A minibinder for ribosomal protein uL23

The target is large ribosomal subunit protein uL23 from the Parcubacteria group: MSHFLIKHPLISEKSTLLSSLGKYVFIVDGRATAPEIKKAMKKLYEVDVVNVNLITVKSKKRRLGRTLGKKPGYKKAILTLKEGQKLDVLPHT

The starting binder has 88 residues: SLIEELLELAKEYARELEEEFKNKKKGIRVLFALIIVKGEKGRRIYVNFDITYLEGGEEEEEYFLKPLSASKEAMRELFEEIKERLRQ

Predicted starting complex, target first:
Amino acid sequence: MSHFLIKHPLISEKSTLLSSLGKYVFIVDGRATAPEIKKAMKKLYEVDVVNVNLITVKSKKRRLGRTLGKKPGYKKAILTLKEGQKLDVLPHT
Amino acid sequence: SLIEELLELAKEYARELEEEFKNKKKGIRVLFALIIVKGEKGRRIYVNFDITYLEGGEEEEEYFLKPLSASKEAMRELFEEIKERLRQ
């Protein structure tokens, strides 16, 4: 997976509050698992993730020419980093 | 500072991409982020570009992540890679 497992950070009004708690939110592939996310974060950003909380986001129904398929979903991954490691995402919104 | 310079460069690249590809699927929206990591080995800076086609919306998003420390040269290389991808 060359690899869109970790898609992008989620920028929100709550990002400052979450970062003060050592928590960071990323949008990840809908099929991602916690072990895969930990490995990917180490490879991409050289950070150690000690906890992952995954939240599945509902797929939207597709209407364009295809029949019953759903748009592939995505997950929010709430990550907790090892003590002493921090992320900051700019620009702030 | 370097971070401010990288932010301004990313902003300029985003504008240039939106202008150059304004006719591809009725245009593109370009969002970018710098991800600043602080740890035992010091500070590392990464850049992400998230490109959405205005025709097609969420179903046609592309993500460009440079996992190495960002520099002006690395961002320029990523910018050229994005242009090549979008021209296809």

The site has two adjoining parts. Near the target's C-terminus, K86, D88 and L90 form backbone hydrogen bonds with the binder's first strand. Alongside, target F4, K7, P9, L44 and Y45 offer a largely nonpolar surface to the binder's sheet, bordered by the acidic E46. All structures and effects on binding are predicted by computer, and none is measured. Each mutant is built on, and compared with, the best design so far, called the parent.

Y46L/L65N is predicted to be severely damaging. In the parent, both binder residues rest against target Y45, and L65 also meets target L44. The mutant cannot be placed reliably on the target. Losing a ring and adding a polar amide may spoil this hydrophobic patch, though the two effects cannot be separated.

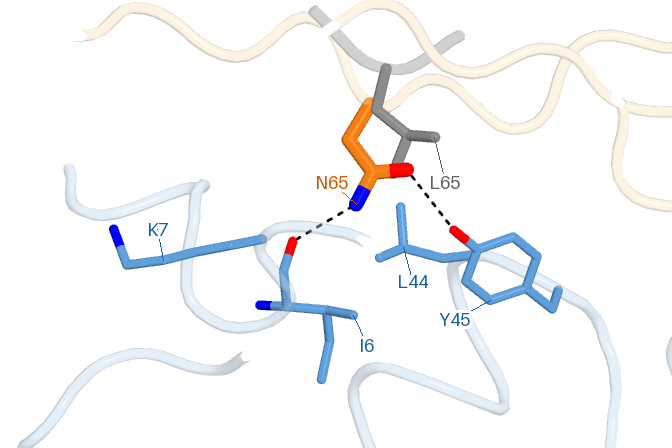
Binder swap L65N, with the old side chain in gray, the new one in orange and target I6, K7, L44 and Y45 in blue. Here and below, any dashes link polar atoms that lie close in one sampled model; the description keeps to bonds found in a majority of the models.

K38T/Y46Q is less likely to bind, by the model. Binder T38 keeps the backbone bond to target K86, while Q46 still touches target Y45 and adds a hydrogen bond to the L44 backbone. However, the binder shifts and its L65 leaves target Y45, which may outweigh the new contacts.

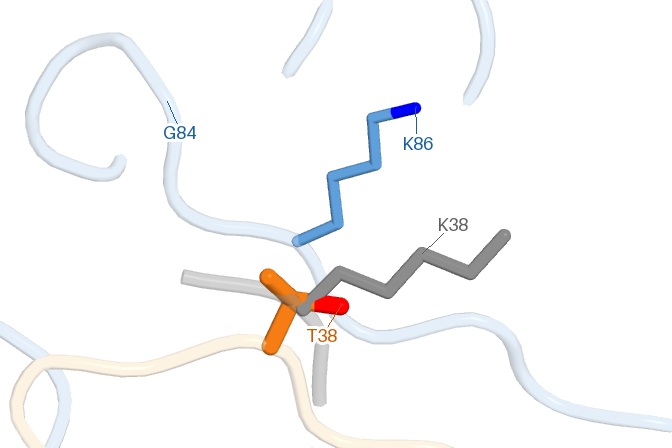
Binder swap K38T beside target G84 and K86.

R44N is predicted to impair binding. The arginine, on the second strand, forms a salt bridge with target E46 and hydrogen bonds to the backbone of target Y45 and E46. Asparagine only grazes E46, presumably because it has neither the reach nor the charge.

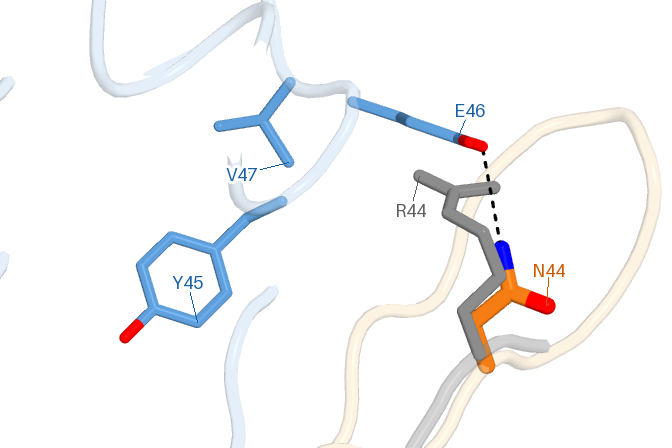
Binder swap R44N with target Y45, E46 and V47.

G39T is predicted to be advantageous. The glycine, in the loop after the first strand, hardly reaches target G84, whereas threonine settles against target Q85. A small side chain seems to extend the interface past the end of the strand. This mutant becomes the parent.

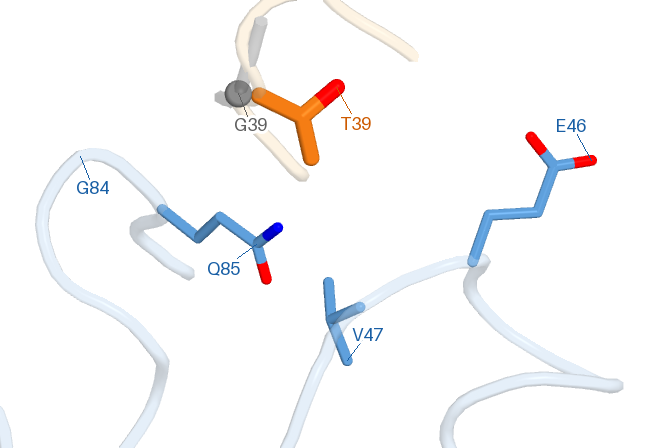
Binder swap G39T near target E46, V47, G84 and Q85.

L7Y/E60R is predicted to improve binding and is carried forward. On the first helix, binder L7 touches target L90. Tyrosine keeps that contact, extends to target P91, and hydrogen bonds to the P91 backbone and to T93. Binder L31 and F32 also engage target H92. Position 60 makes no lasting contact in either form, so a better-held target tail is the likely explanation, although neither swap is tested alone.

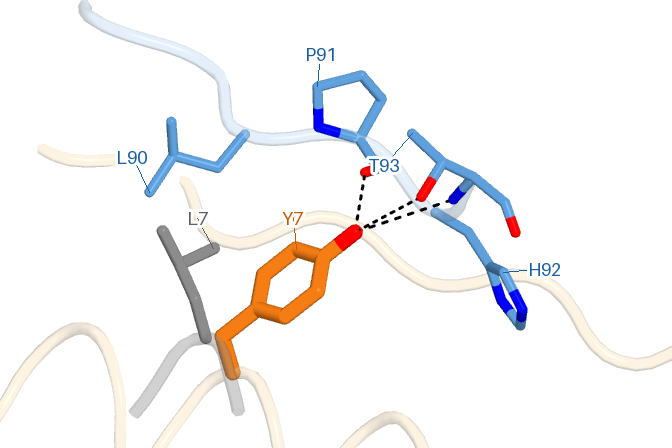
Binder swap L7Y with target L90, P91, H92 and T93.

With F32Y, the model makes binding less likely. This first-strand ring still lies against target H92, but one hydrogen bond to H92 disappears, as do the bonds from binder Y7 to target T93. The added hydroxyl appears to unsettle the tail.

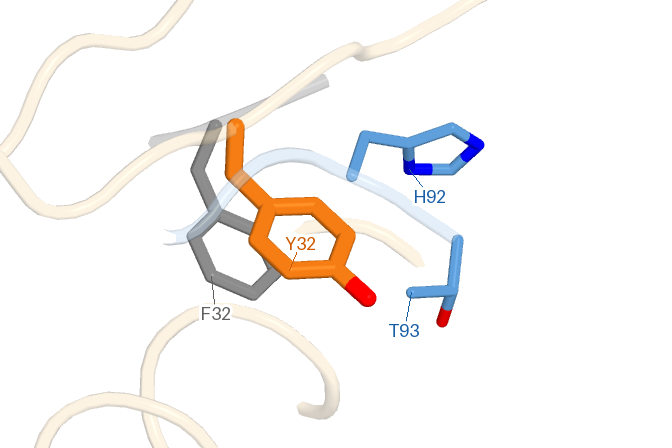
Binder swap F32Y beside target H92 and T93.

L34D/E62K is predicted to impair binding greatly. Binder L34 meets target L90 through both backbone and side chain, while binder E62 has no regular partner. The mutant yields no trustworthy complex. A carboxylate beside a leucine would be costly to bury, which points to L34D without excluding the other swap.

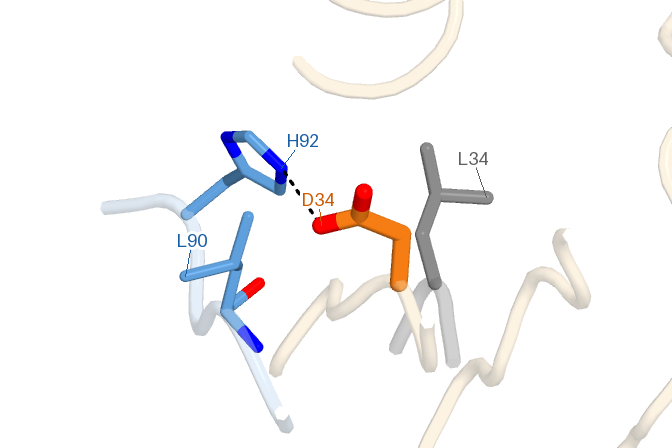
Binder swap L34D near target L90 and H92.

F79L is predicted to be tolerated, with no gain, so the parent stays. Neither side chain at this second-helix position engages the target. A salt bridge from binder E59 to target K71 is lost without evident cost.

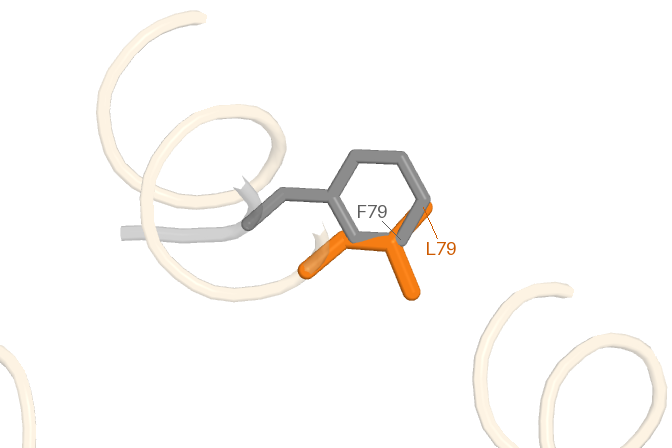
Binder swap F79L, with no target residue near enough to draw.

D50V/E59G is more likely to bind, by the model, and becomes the parent. On the second strand, binder D50 only brushes target H8. Valine rests against it, and binder N48 now does too. G59 gives up the salt bridge to target K71. A nonpolar neighbor may suit the histidine ring better, but the credit belongs to the pair of swaps.

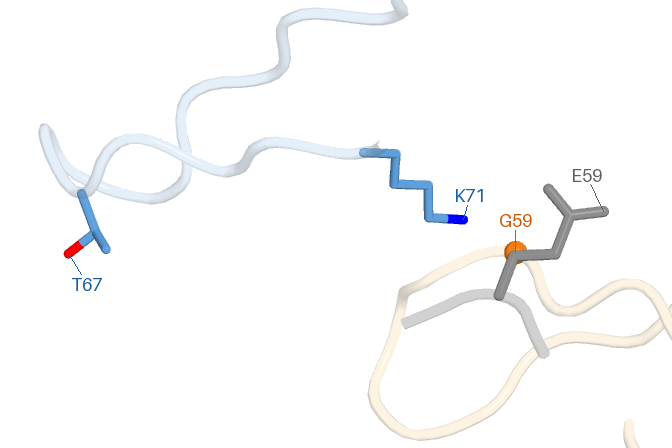
Binder swap E59G with target T67 and K71.

For V37F/Y63W, the prediction is severe damage. Binder F37 keeps the valine's contacts with target Y45 and L87 and adds M41 and V47, while binder W63 exchanges target F4 for H3. Elsewhere, binder I35 loses target Y45, and binder F32 loses a bond to H92. The larger rings probably disturb the fit of their neighbors, so touching more of the target need not help.

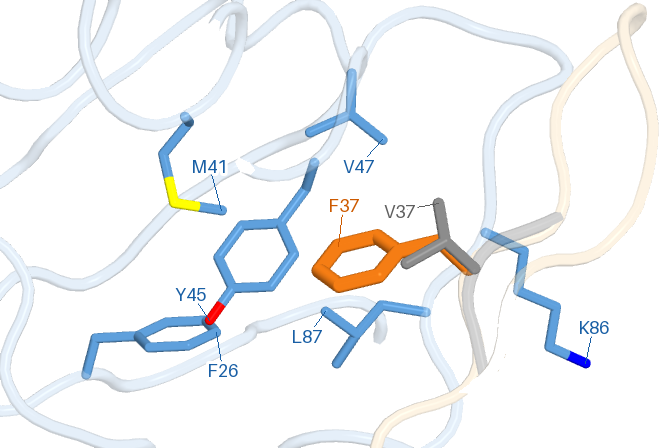
Binder swap V37F among target F26, M41, Y45, V47, K86 and L87.

F32S/L34M is far less likely to bind, by the model. The backbone pairing with target H92 and L90 survives, but neither new side chain nestles against its partner, and binder Y7 lets go of target T93. Strand pairing alone seems insufficient without well-shaped hydrophobic side chains alongside it.

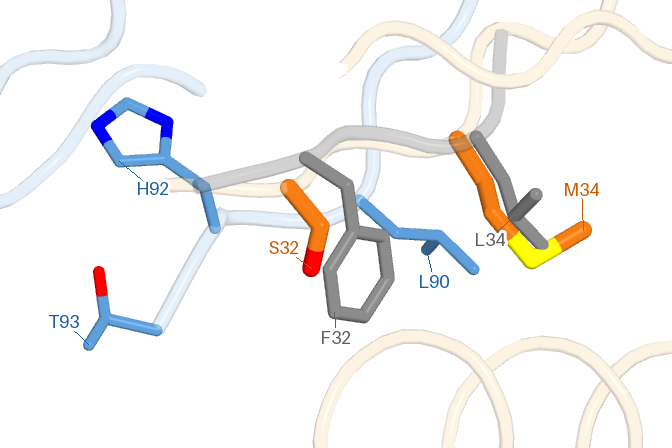
Binder swaps F32S and L34M with target L90, H92 and T93.

L65M is predicted to be damaging. From the third strand, the leucine spans target F4, L44 and Y45, while methionine retains only L44. Binder Y7 also loses a bond to target T93. Both side chains are hydrophobic, so the difference probably lies in shape.

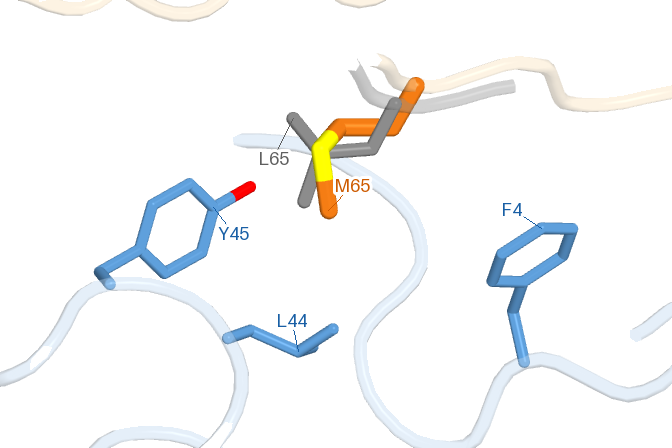
Binder swap L65M facing target F4, L44 and Y45.

F64Y leaves predicted binding about the same and is not kept. The phenylalanine only skims target F4, and tyrosine finds no consistent partner, so there appears to be little to lose here.

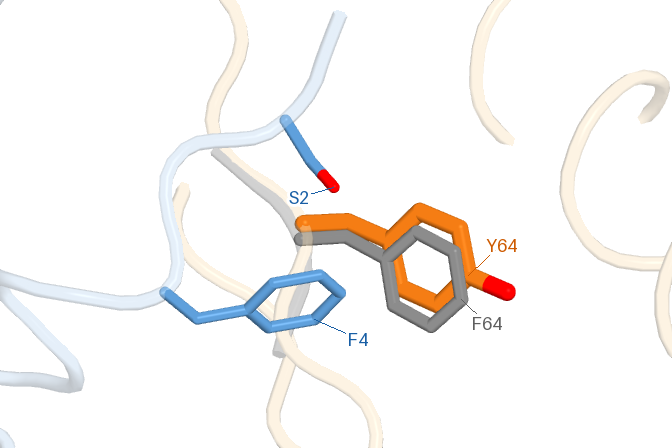
Binder swap F64Y near target S2 and F4.

L65V is predicted to be tolerated, though it does not displace the parent. Valine gives up target F4 and L44 but holds Y45. Since methionine keeps L44, loses Y45 and fares worse, target Y45 looks like the important partner for this position.

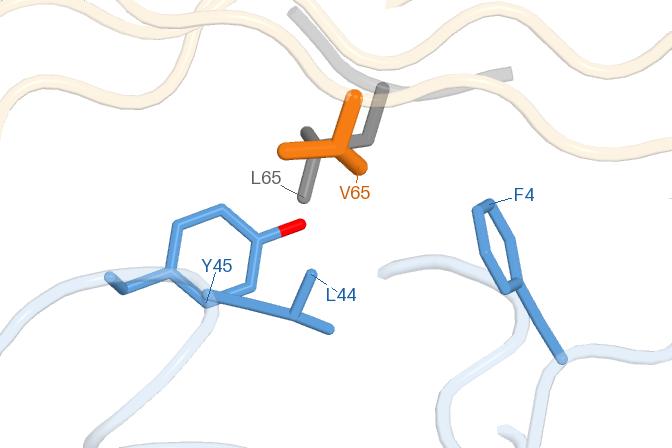
Binder swap L65V facing target F4, L44 and Y45.

The model predicts that Y63F/F64I impairs binding. Binder Y63 lies across target F4, K7 and H8, whereas neither new residue stays in contact with the target. Because position 64 contributes little contact and accepts tyrosine, the missing hydroxyl at 63 is the likelier cause, although isoleucine may play a part.

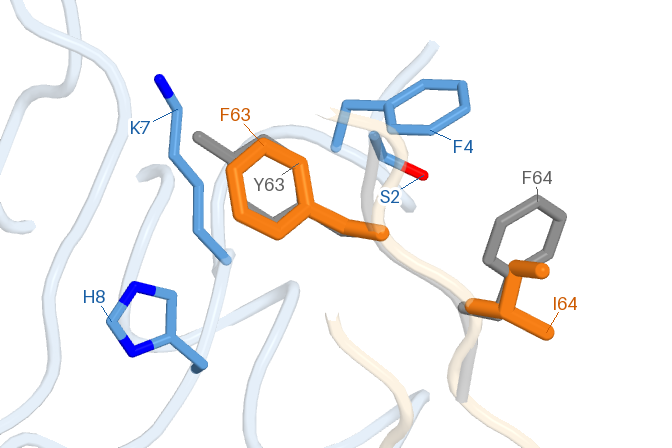
Binder swaps Y63F and F64I with target S2, F4, K7 and H8.

E61A/R85M is predicted to be neutral, and the parent is retained. Binder position 61 has no steady partner before or after. The second-helix R85 touches target M1 and methionine does not, suggesting that this peripheral contact is dispensable.

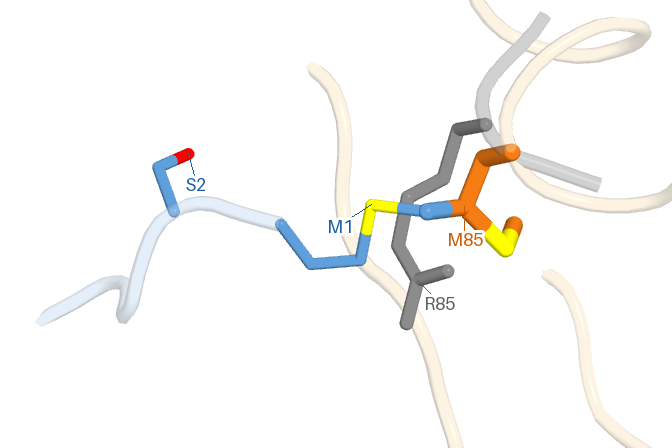
Binder swap R85M near target M1 and S2.

N48W makes binding much less likely in the model. Tryptophan keeps the asparagine's contact with target H8 and adds P9, but binder V50 loses H8, binder Y63 loses F4, and binder F32 loses a bond to H92. The bulky indole appears to crowd out contacts already in place.

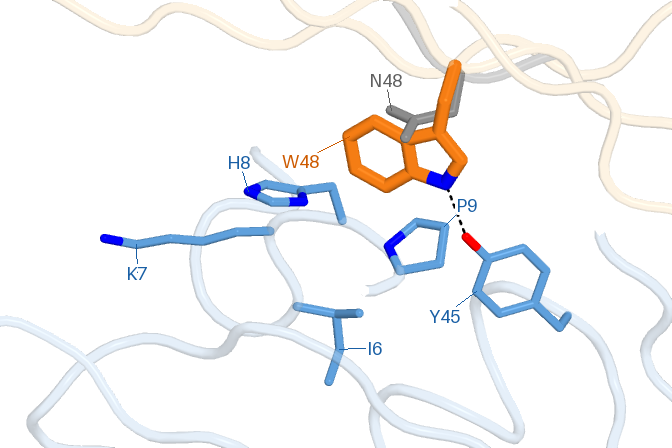
Binder swap N48W among target I6, K7, H8, P9 and Y45.

A33F/T39G is about as likely to bind as the parent, by the model, and is not adopted. The first-strand alanine has only faint contacts, while phenylalanine reaches target H8, P9, I11, V89 and P91. Glycine loosens the contact with target Q85. As T39G undoes a favorable swap, a gain from the ring may be offsetting that loss, but A33F is not tested alone.

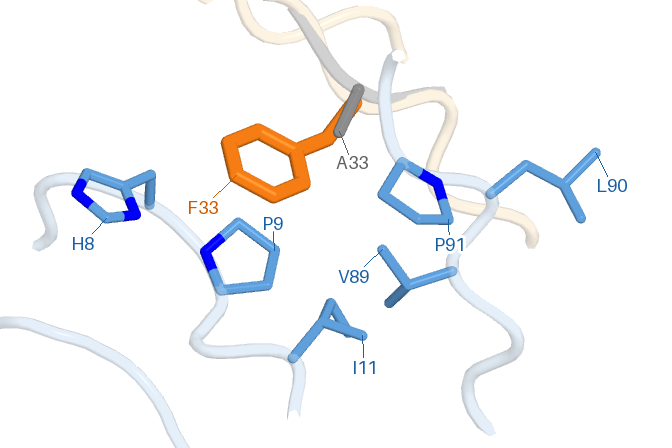
Binder swap A33F among target H8, P9, I11, V89, L90 and P91.

The best design carries L7Y/G39T/D50V/E59G/E60R. Its interface is modelled with confidence, and it is predicted to be far more likely to bind than the start.

Its sequence is: SLIEELYELAKEYARELEEEFKNKKKGIRVLFALIIVKTEKGRRIYVNFVITYLEGGEGREEYFLKPLSASKEAMRELFEEIKERLRQ

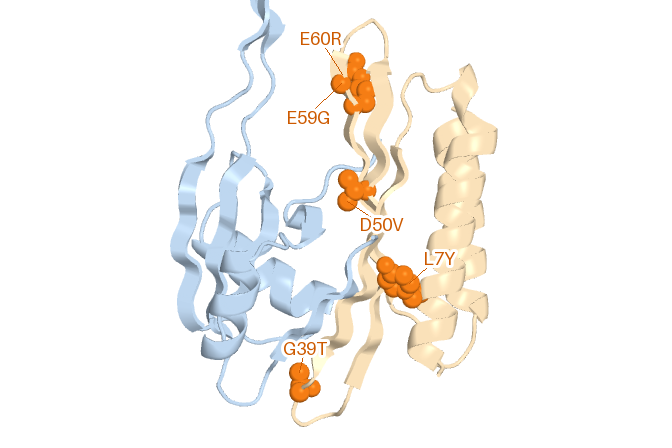
The whole final complex, with the target in pale blue, the binder in pale orange and side chains that differ from the start as orange spheres.

The predictions favor a binder whose first strand pairs with the target from K86 to H92, through the backbone of binder positions 32, 34, 36 and 38. Hydrophobic F32 and L34 support that pairing, and binder Y7 offers the target's tail both a ring and hydrogen bonds. At the other end, the binder benefits from threonine at 39, against target Q85, and from a long, positive side chain at 44, against target E46.

On the adjoining surface, the favored binder covers target Y45 with I35, V37, Y46 and a branched aliphatic residue at 65, either leucine or valine. It meets target H8 with compact residues at 48 and 50 and tyrosine at 63. Binder positions 61, 64, 79 and 85 accept the swaps tried. The predictions argue against tyrosine at 32, a short neutral residue at 44, tryptophan at 48 and methionine at 65. Paired swaps also suggest avoiding charge at 34, a polar residue at 65 and added bulk at 37 or 63.